# Tuning a minibinder against TsaE

The starting design is a 73-residue minibinder that lays one strand and one helix against its target, TsaE, a tRNA threonylcarbamoyladenosine biosynthesis protein from Alphaproteobacteria.

Target sequence: MVSPPPLPRPPHTATDRGGGARARRARPGDVFALEGDLGTGKTALARAFVRALAGPDEDVPSPTFTLVQLYDADPGTIWHFDLYRLEKPEDALELGVEDAFAEGISLIEWPDRLGPWLPRDRLTVALSAGDADGSRHAVLTGGPDWARRLQTLGESLS

Starting binder: MSKLKFKQRIELENGKPIIIIDVKKKSKDGELEPYPKVVARKLPSGDIELSFEISKEDIEAVADILLEILKNN

Predicted complex (target, then binder):
Amino acid sequence: MVSPPPLPRPPHTATDRGGGARARRARPGDVFALEGDLGTGKTALARAFVRALAGPDEDVPSPTFTLVQLYDADPGTIWHFDLYRLEKPEDALELGVEDAFAEGISLIEWPDRLGPWLPRDRLTVALSAGDADGSRHAVLTGGPDWARRLQTLGESLS
Amino acid sequence: MSKLKFKQRIELENGKPIIIIDVKKKSKDGELEPYPKVVARKLPSGDIELSFEISKEDIEAVADILLEILKNN
């Protein structure tokens, strides 16, 4: 028996807004694993990402108690996870990770809490204190499939 | 409207190719100015790694990089 999560979720109309069939496409969606200690900027990064896609006025609080928050956007539903309080990896199933990874765009804070449920095909963004005062060191790591996507990054300047 | 402009080039580091991504950020005056150089390396595992250092006030630049990757597949 699966208890409903204690998490606030958008009304199901948010997941039905684009039509249930479209929101549940068979292809996996992009996963961004956000790593770093408290205060390194993970939530600020997630907020900037969500606001750019879903609107500049979105309040994007860290879902520290809810563990997940959804936002409707043009490329698809954005799933913002903060898994600091996740007790066991399998508890993530109640948060909807299967739907998020299949069809949505996932921003995952504290991704190591997912253990084996963390998709292999992900982009990891690691934030840490930089050498200069007030700076951050950012390291993005992806597998070979991500290498192709990263190669197109420079073409946005042409 | 994109706040960042990106351009790739290849350089040699001790005989090994690395990818440099030049990032330019619009200033409040609207001019493009250089931002910290992004270094892309292919790791022995086959993974790719991009690294750079930014001020914490410019965390939006990391988000803009992610958004550009998303738009391009």

The binder's fifth strand pairs with a target strand, with backbone hydrogen bonds running from Ile48, Leu50, Phe52 and Ile54 to the target's Gly142, Leu140, Ala138 and Arg136. The binder's helix covers a hydrophobic patch around target Leu45 and Phe49, while its first strand meets Leu153 and Leu157 in the target's tail.

All structures and binding effects here come from a structure prediction model, not from experiments. Each mutant is built on the baseline, the best design so far, and compared with it.

## 1. What does D22E do?

Result: D22E is expected to bind about as well as the baseline.

On the binder's second strand, neither Asp22 nor the longer glutamate makes lasting contact with the target. The charge is also unchanged, so the interface probably has little to respond to. Asp22 stays.

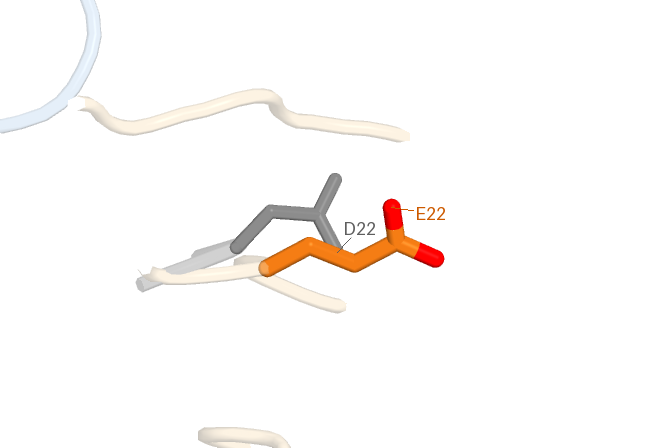
D22E, with the old side chain gray and the new one orange; target residues, blue in other close-ups, are too distant to appear. Only one of the repeated predictions is pictured each time, with dashes for its possible hydrogen bonds; some don't hold up in repeat predictions, and the text doesn't count them.

## 2. How does K7R/F52D fare?

Result: K7R/F52D is far less likely to bind, by the model, and is dropped.

In the baseline, binder Lys7 rests against target Leu157, and binder Phe52 lies over target Ala138 and Leu140. The mutant cannot be placed reliably, so its contacts are unknown. A charge in place of the aromatic ring is the likelier culprit, though this pair cannot separate the two mutations.

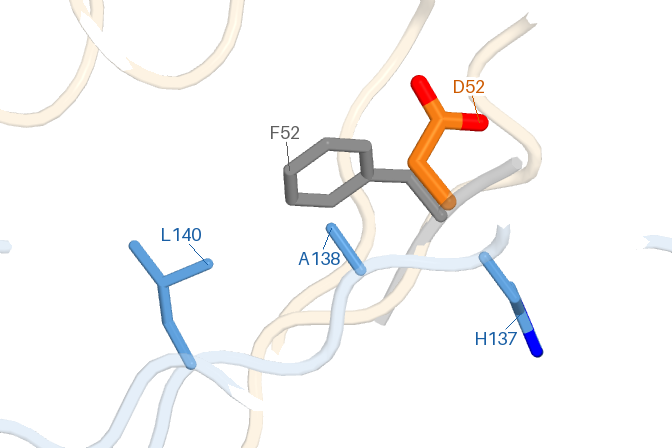
F52D beside target His137, Ala138 and Leu140.

## 3. What happens with Q8T/L70E?

Result: Q8T/L70E is expected to be a weaker binder, so the baseline stands.

On the binder's first strand, Thr8 still touches target Gly154 but lacks glutamine's hydrogen bond to the backbone of target Gln151. In the helix, Leu70 leans on target Asp30. Glutamate there forms a salt bridge with target Arg149 and touches Ile105, but also brings its negative charge near Asp30. Either that repulsion or the missing hydrogen bond could explain the loss.

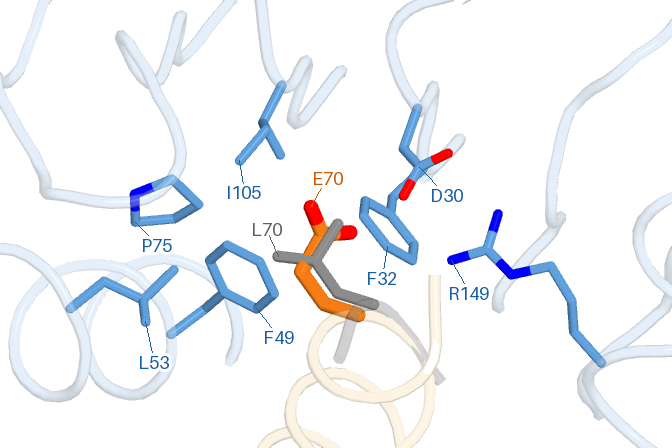
L70E among target residues including Asp30, Ile105 and Arg149.

## 4. Does N72Q change anything?

Result: By the model, N72Q is about as likely to bind as the baseline.

Asn72, near the binder's end, only grazes target Thr152. The longer glutamine hydrogen-bonds to that threonine and lies against target Arg149. The added contacts bring no clear benefit, perhaps because a chain end moves easily, and the mutation is not kept.

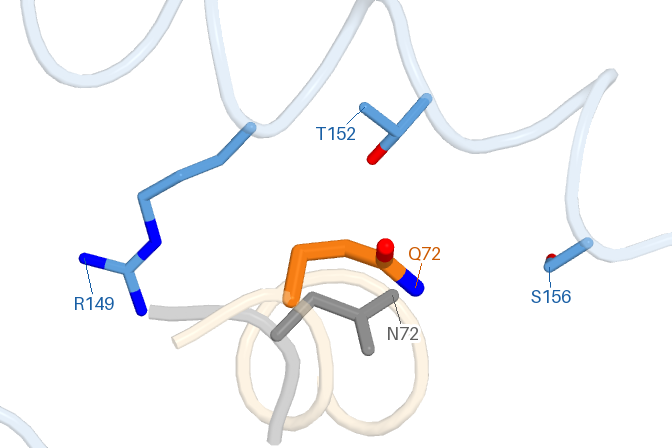
N72Q with target Arg149, Thr152 and Ser156.

## 5. What about N72S?

Result: Predicted binding hardly moves with N72S.

The small serine just brushes target Arg149 and Thr152. With longer and shorter polar side chains faring alike, this loop position seems to contribute little. The binder keeps Asn72.

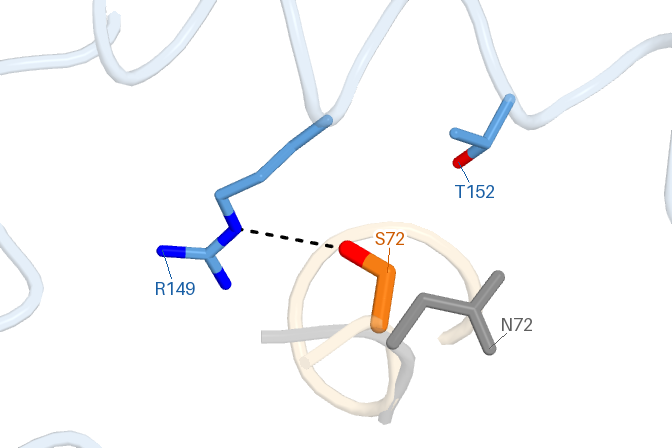
N72S near target Arg149 and Thr152.

## 6. What comes of K5R/K7W?

Result: K5R/K7W is expected to be neither a stronger nor a weaker binder.

Both first-strand positions touch target Leu157 before and after, so even the large tryptophan finds no new partner. Elsewhere, binder Ile21 and Leu70 pick up target Leu153 and Ala26 respectively, while binder Leu66 loses target Leu45. Neither mutation carries forward.

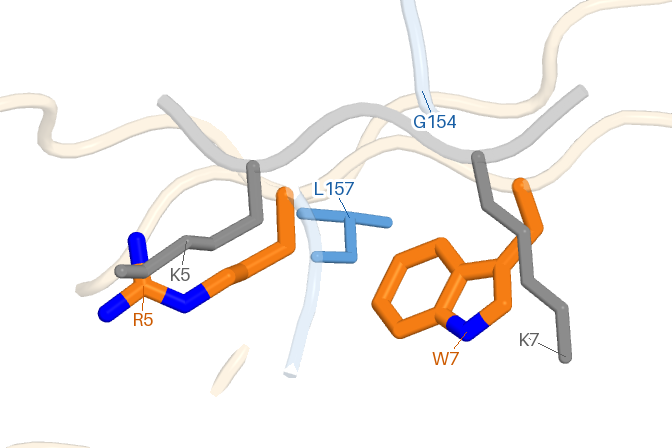
K5R/K7W with target Gly154 and Leu157.

## 7. How does L67I compare?

Result: L67I leaves the modelled chance of binding about where it was.

Leu67, in the binder's helix, sits against target Phe49, Ala52 and Leu53. Isoleucine gives up Ala52 but holds the other two, and binder Leu70 gains contact with target Phe32 and a backbone hydrogen bond to target Arg149. It looks like an even trade, and the baseline is unchanged.

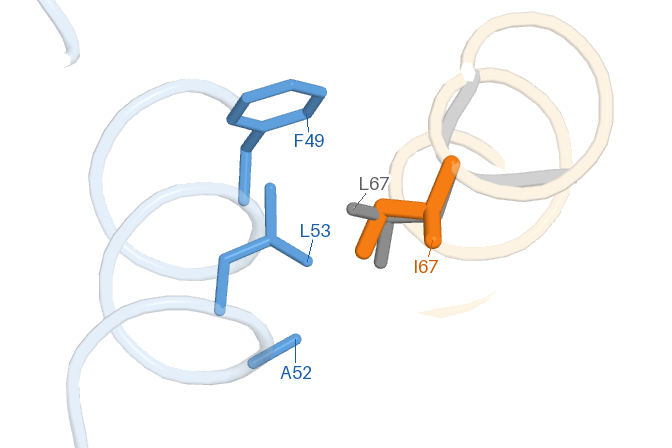
L67I against target Phe49, Ala52 and Leu53.

## 8. What is the effect of L70I?

Result: The L70I mutant is expected to bind much like the baseline.

This helix position swaps its contact with target Asp30 for Ala26, Phe32 and Phe49, more natural company for a hydrophobic side chain. However, binder Leu66 loses touch with target Leu45, which may offset any gain. Leu70 remains.

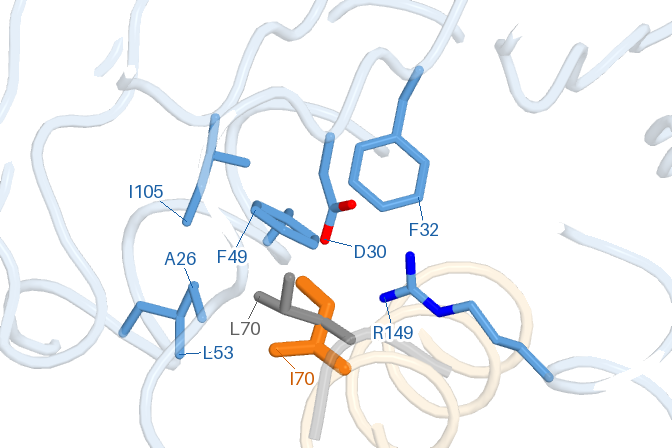
L70I among target residues including Ala26, Asp30, Phe32 and Phe49.

## 9. What does F52E do?

Result: F52E is expected to be a far weaker binder and is discarded.

The ring that covers target Ala138 and Leu140 is gone, and the model no longer settles on a binding arrangement. Here the mutation stands alone, so the loss belongs to binder position 52. Burying a carboxylate against nonpolar side chains is costly and probably disrupts the strand pairing, which would also account for K7R/F52D.

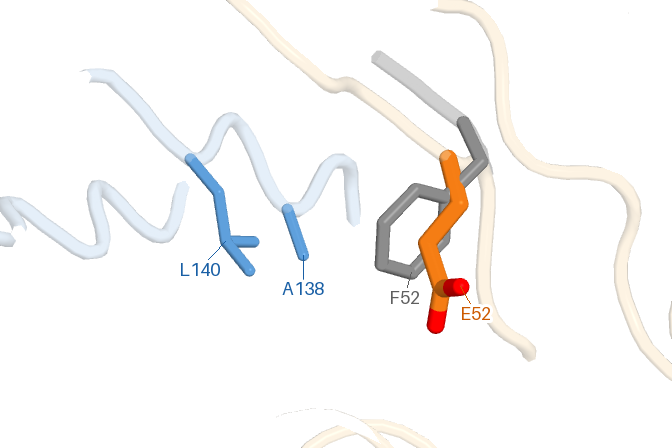
F52E beside target Ala138 and Leu140.

## 10. How does A40R fare?

Result: A40R is expected to be a stronger binder and becomes the baseline.

Ala40, on the binder's fourth strand, has no stable contact with the target. Arginine reaches across, lies along target Gln151 and hydrogen-bonds to the backbone of Gln151 and Leu153. A target helix ends here, and helix C-termini expose carbonyl oxygens that suit a positively charged donor. This capping plausibly outweighs the contacts lost elsewhere by binder Gln8, Ile59 and Ala63.

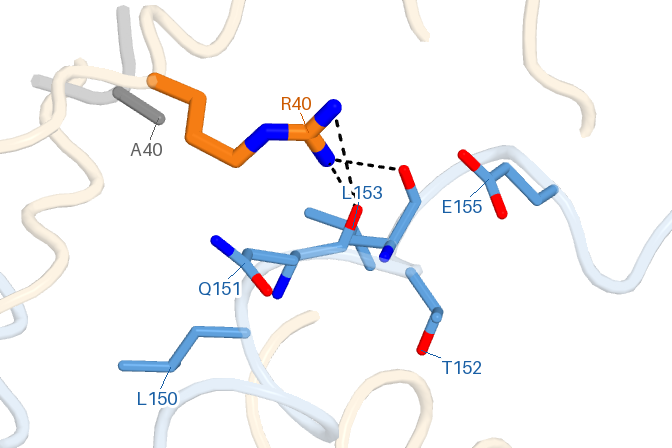
A40R with target residues including Leu150, Gln151 and Leu153.

## 11. What happens with R40N?

Result: By the model, R40N is less likely to bind, so Arg40 stays.

Asparagine only skims target Leu150 and Gln151, and the hydrogen bonds to the target backbone disappear. A few contacts gained elsewhere do not make up the difference. Polarity alone seems insufficient here: the position probably needs arginine's reach, its charge, or both.

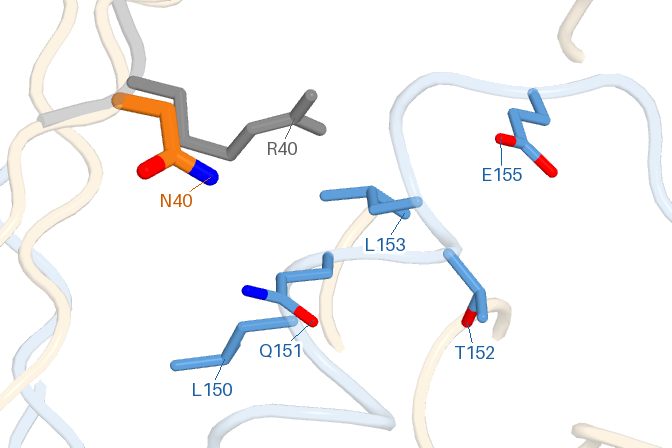
R40N with target residues including Leu150, Gln151 and Leu153.

## 12. Does F6L/K56E make a difference?

Result: F6L/K56E comes out level with the baseline in predicted binding.

On the binder's first strand, Leu6 keeps phenylalanine's contacts with target Leu153 and Gly154 but loses Leu157. In the loop before the binder's helix, Glu56 preserves lysine's backbone hydrogen bond with target Gly134 and adds a salt bridge to target Arg136. The effects may cancel, or both may be small. Neither mutation is kept.

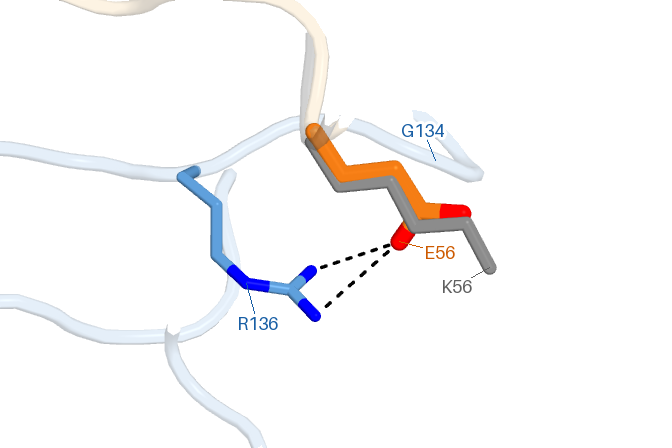
K56E near target Gly134 and Arg136.

## 13. What comes of F6M/L67I?

Result: F6M/L67I is more likely to bind, by the model, and both mutations join A40R in the baseline.

Binder Met6 holds target Leu153 and Gly154 while releasing Leu157, and binder Ile67 holds target Phe49 and Leu53 while releasing Ala52. Along the binder's helix, Ile59, Ala63 and Ile69 gain target Leu45, Phe49 and Leu123 respectively, although Ile59 loses target Leu127 and Glu68 loses target Leu153.

The helix may be seating more comfortably. L67I alone made no clear difference on an earlier baseline and F6M is untested alone, so the credit goes to the pair.

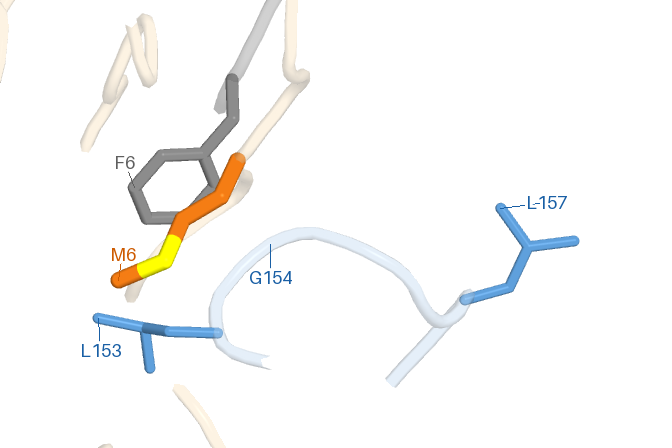
F6M beside target Leu153, Gly154 and Leu157.

## 14. How does I48V compare?

Result: I48V is expected to be an equally good binder, or nearly so.

Valine is one carbon smaller, yet this fifth-strand position retains its backbone hydrogen bond with target Gly142 and still meets target Ala147, Leu150 and Gln151. Both side chains are β-branched and suit a strand, which may explain the tolerance. Ile48 stays.

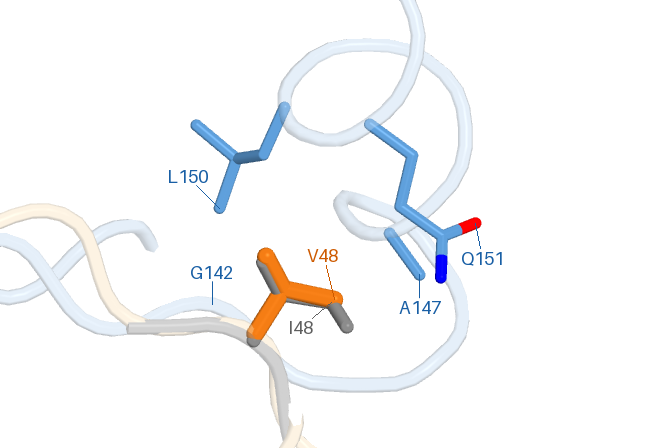
I48V with target Gly142, Ala147, Leu150 and Gln151.

## 15. What is the effect of K7Q?

Result: K7Q is about as likely to bind as the baseline, by the model.

In this baseline, binder Lys7 makes only glancing contact with target Gly154, and glutamine does the same. The positive charge appears to matter little to the interface, and the mutation is not adopted.

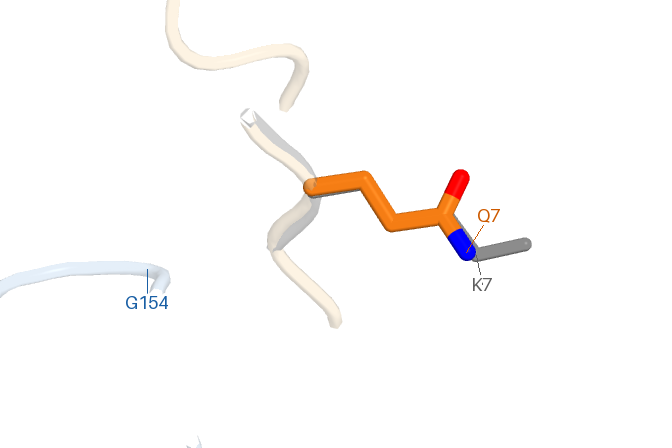
K7Q near target Gly154.

## 16. What does I59V do?

Result: Expected binding is essentially unchanged with I59V.

Early in the binder's helix, valine touches target Ala44 and Leu45 just as isoleucine does, suggesting that the smaller side chain is enough. Binder Glu53 gains a hydrogen bond to target His137, with no evident payoff. Ile59 is retained.

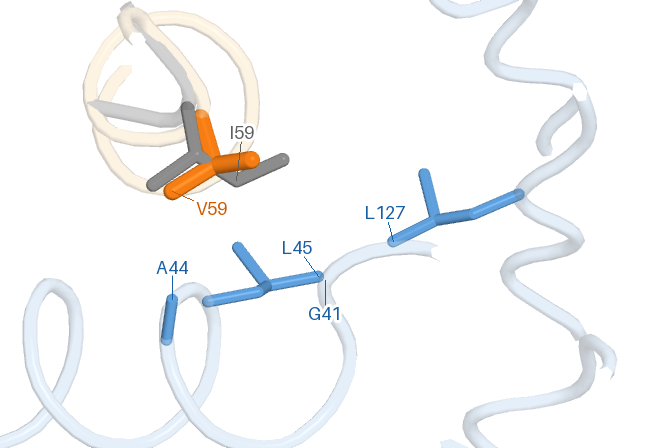
I59V among target Gly41, Ala44, Leu45 and Leu127.

## What TsaE wants from a binder

The best design is F6M/A40R/L67I, which is expected to be a far stronger binder than the starting design and has a confidently predicted interface.

Final binder: MSKLKMKQRIELENGKPIIIIDVKKKSKDGELEPYPKVVRRKLPSGDIELSFEISKEDIEAVADILIEILKNN

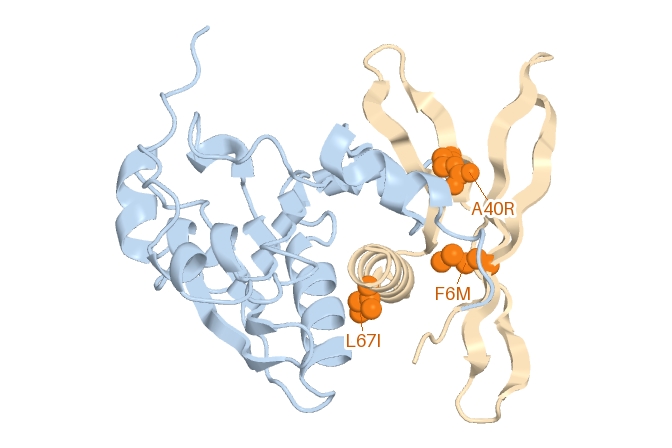
The final complex, with the target pale blue, the binder pale orange and the mutated side chains as orange spheres.

The predictions favor a binder strand that pairs with the target backbone through positions 48, 50, 52 and 54 and carries hydrophobic side chains, notably Phe52 over target Ala138 and Leu140. They also favor a nonpolar helix face, at binder positions 59, 62, 63, 66, 67, 69 and 70, covering the patch around target Phe32, Leu45 and Phe49. Isoleucine and valine serve about equally at binder positions 48 and 59.

At binder position 40, the model prefers arginine, which can reach the backbone at the end of a target helix, over the shorter alanine or asparagine. Binder Met6 and Ile67 are favored together, while the substitutions tried at 5, 22 and 72, and tryptophan or glutamine at 7, change little.

The main thing to avoid, by these predictions, is an acidic residue at binder position 52. Glutamate at 70, near target Asp30, is also suspect, though it appears only alongside Q8T. An extra hydrogen bond or salt bridge from a binder loop does not necessarily improve predicted binding.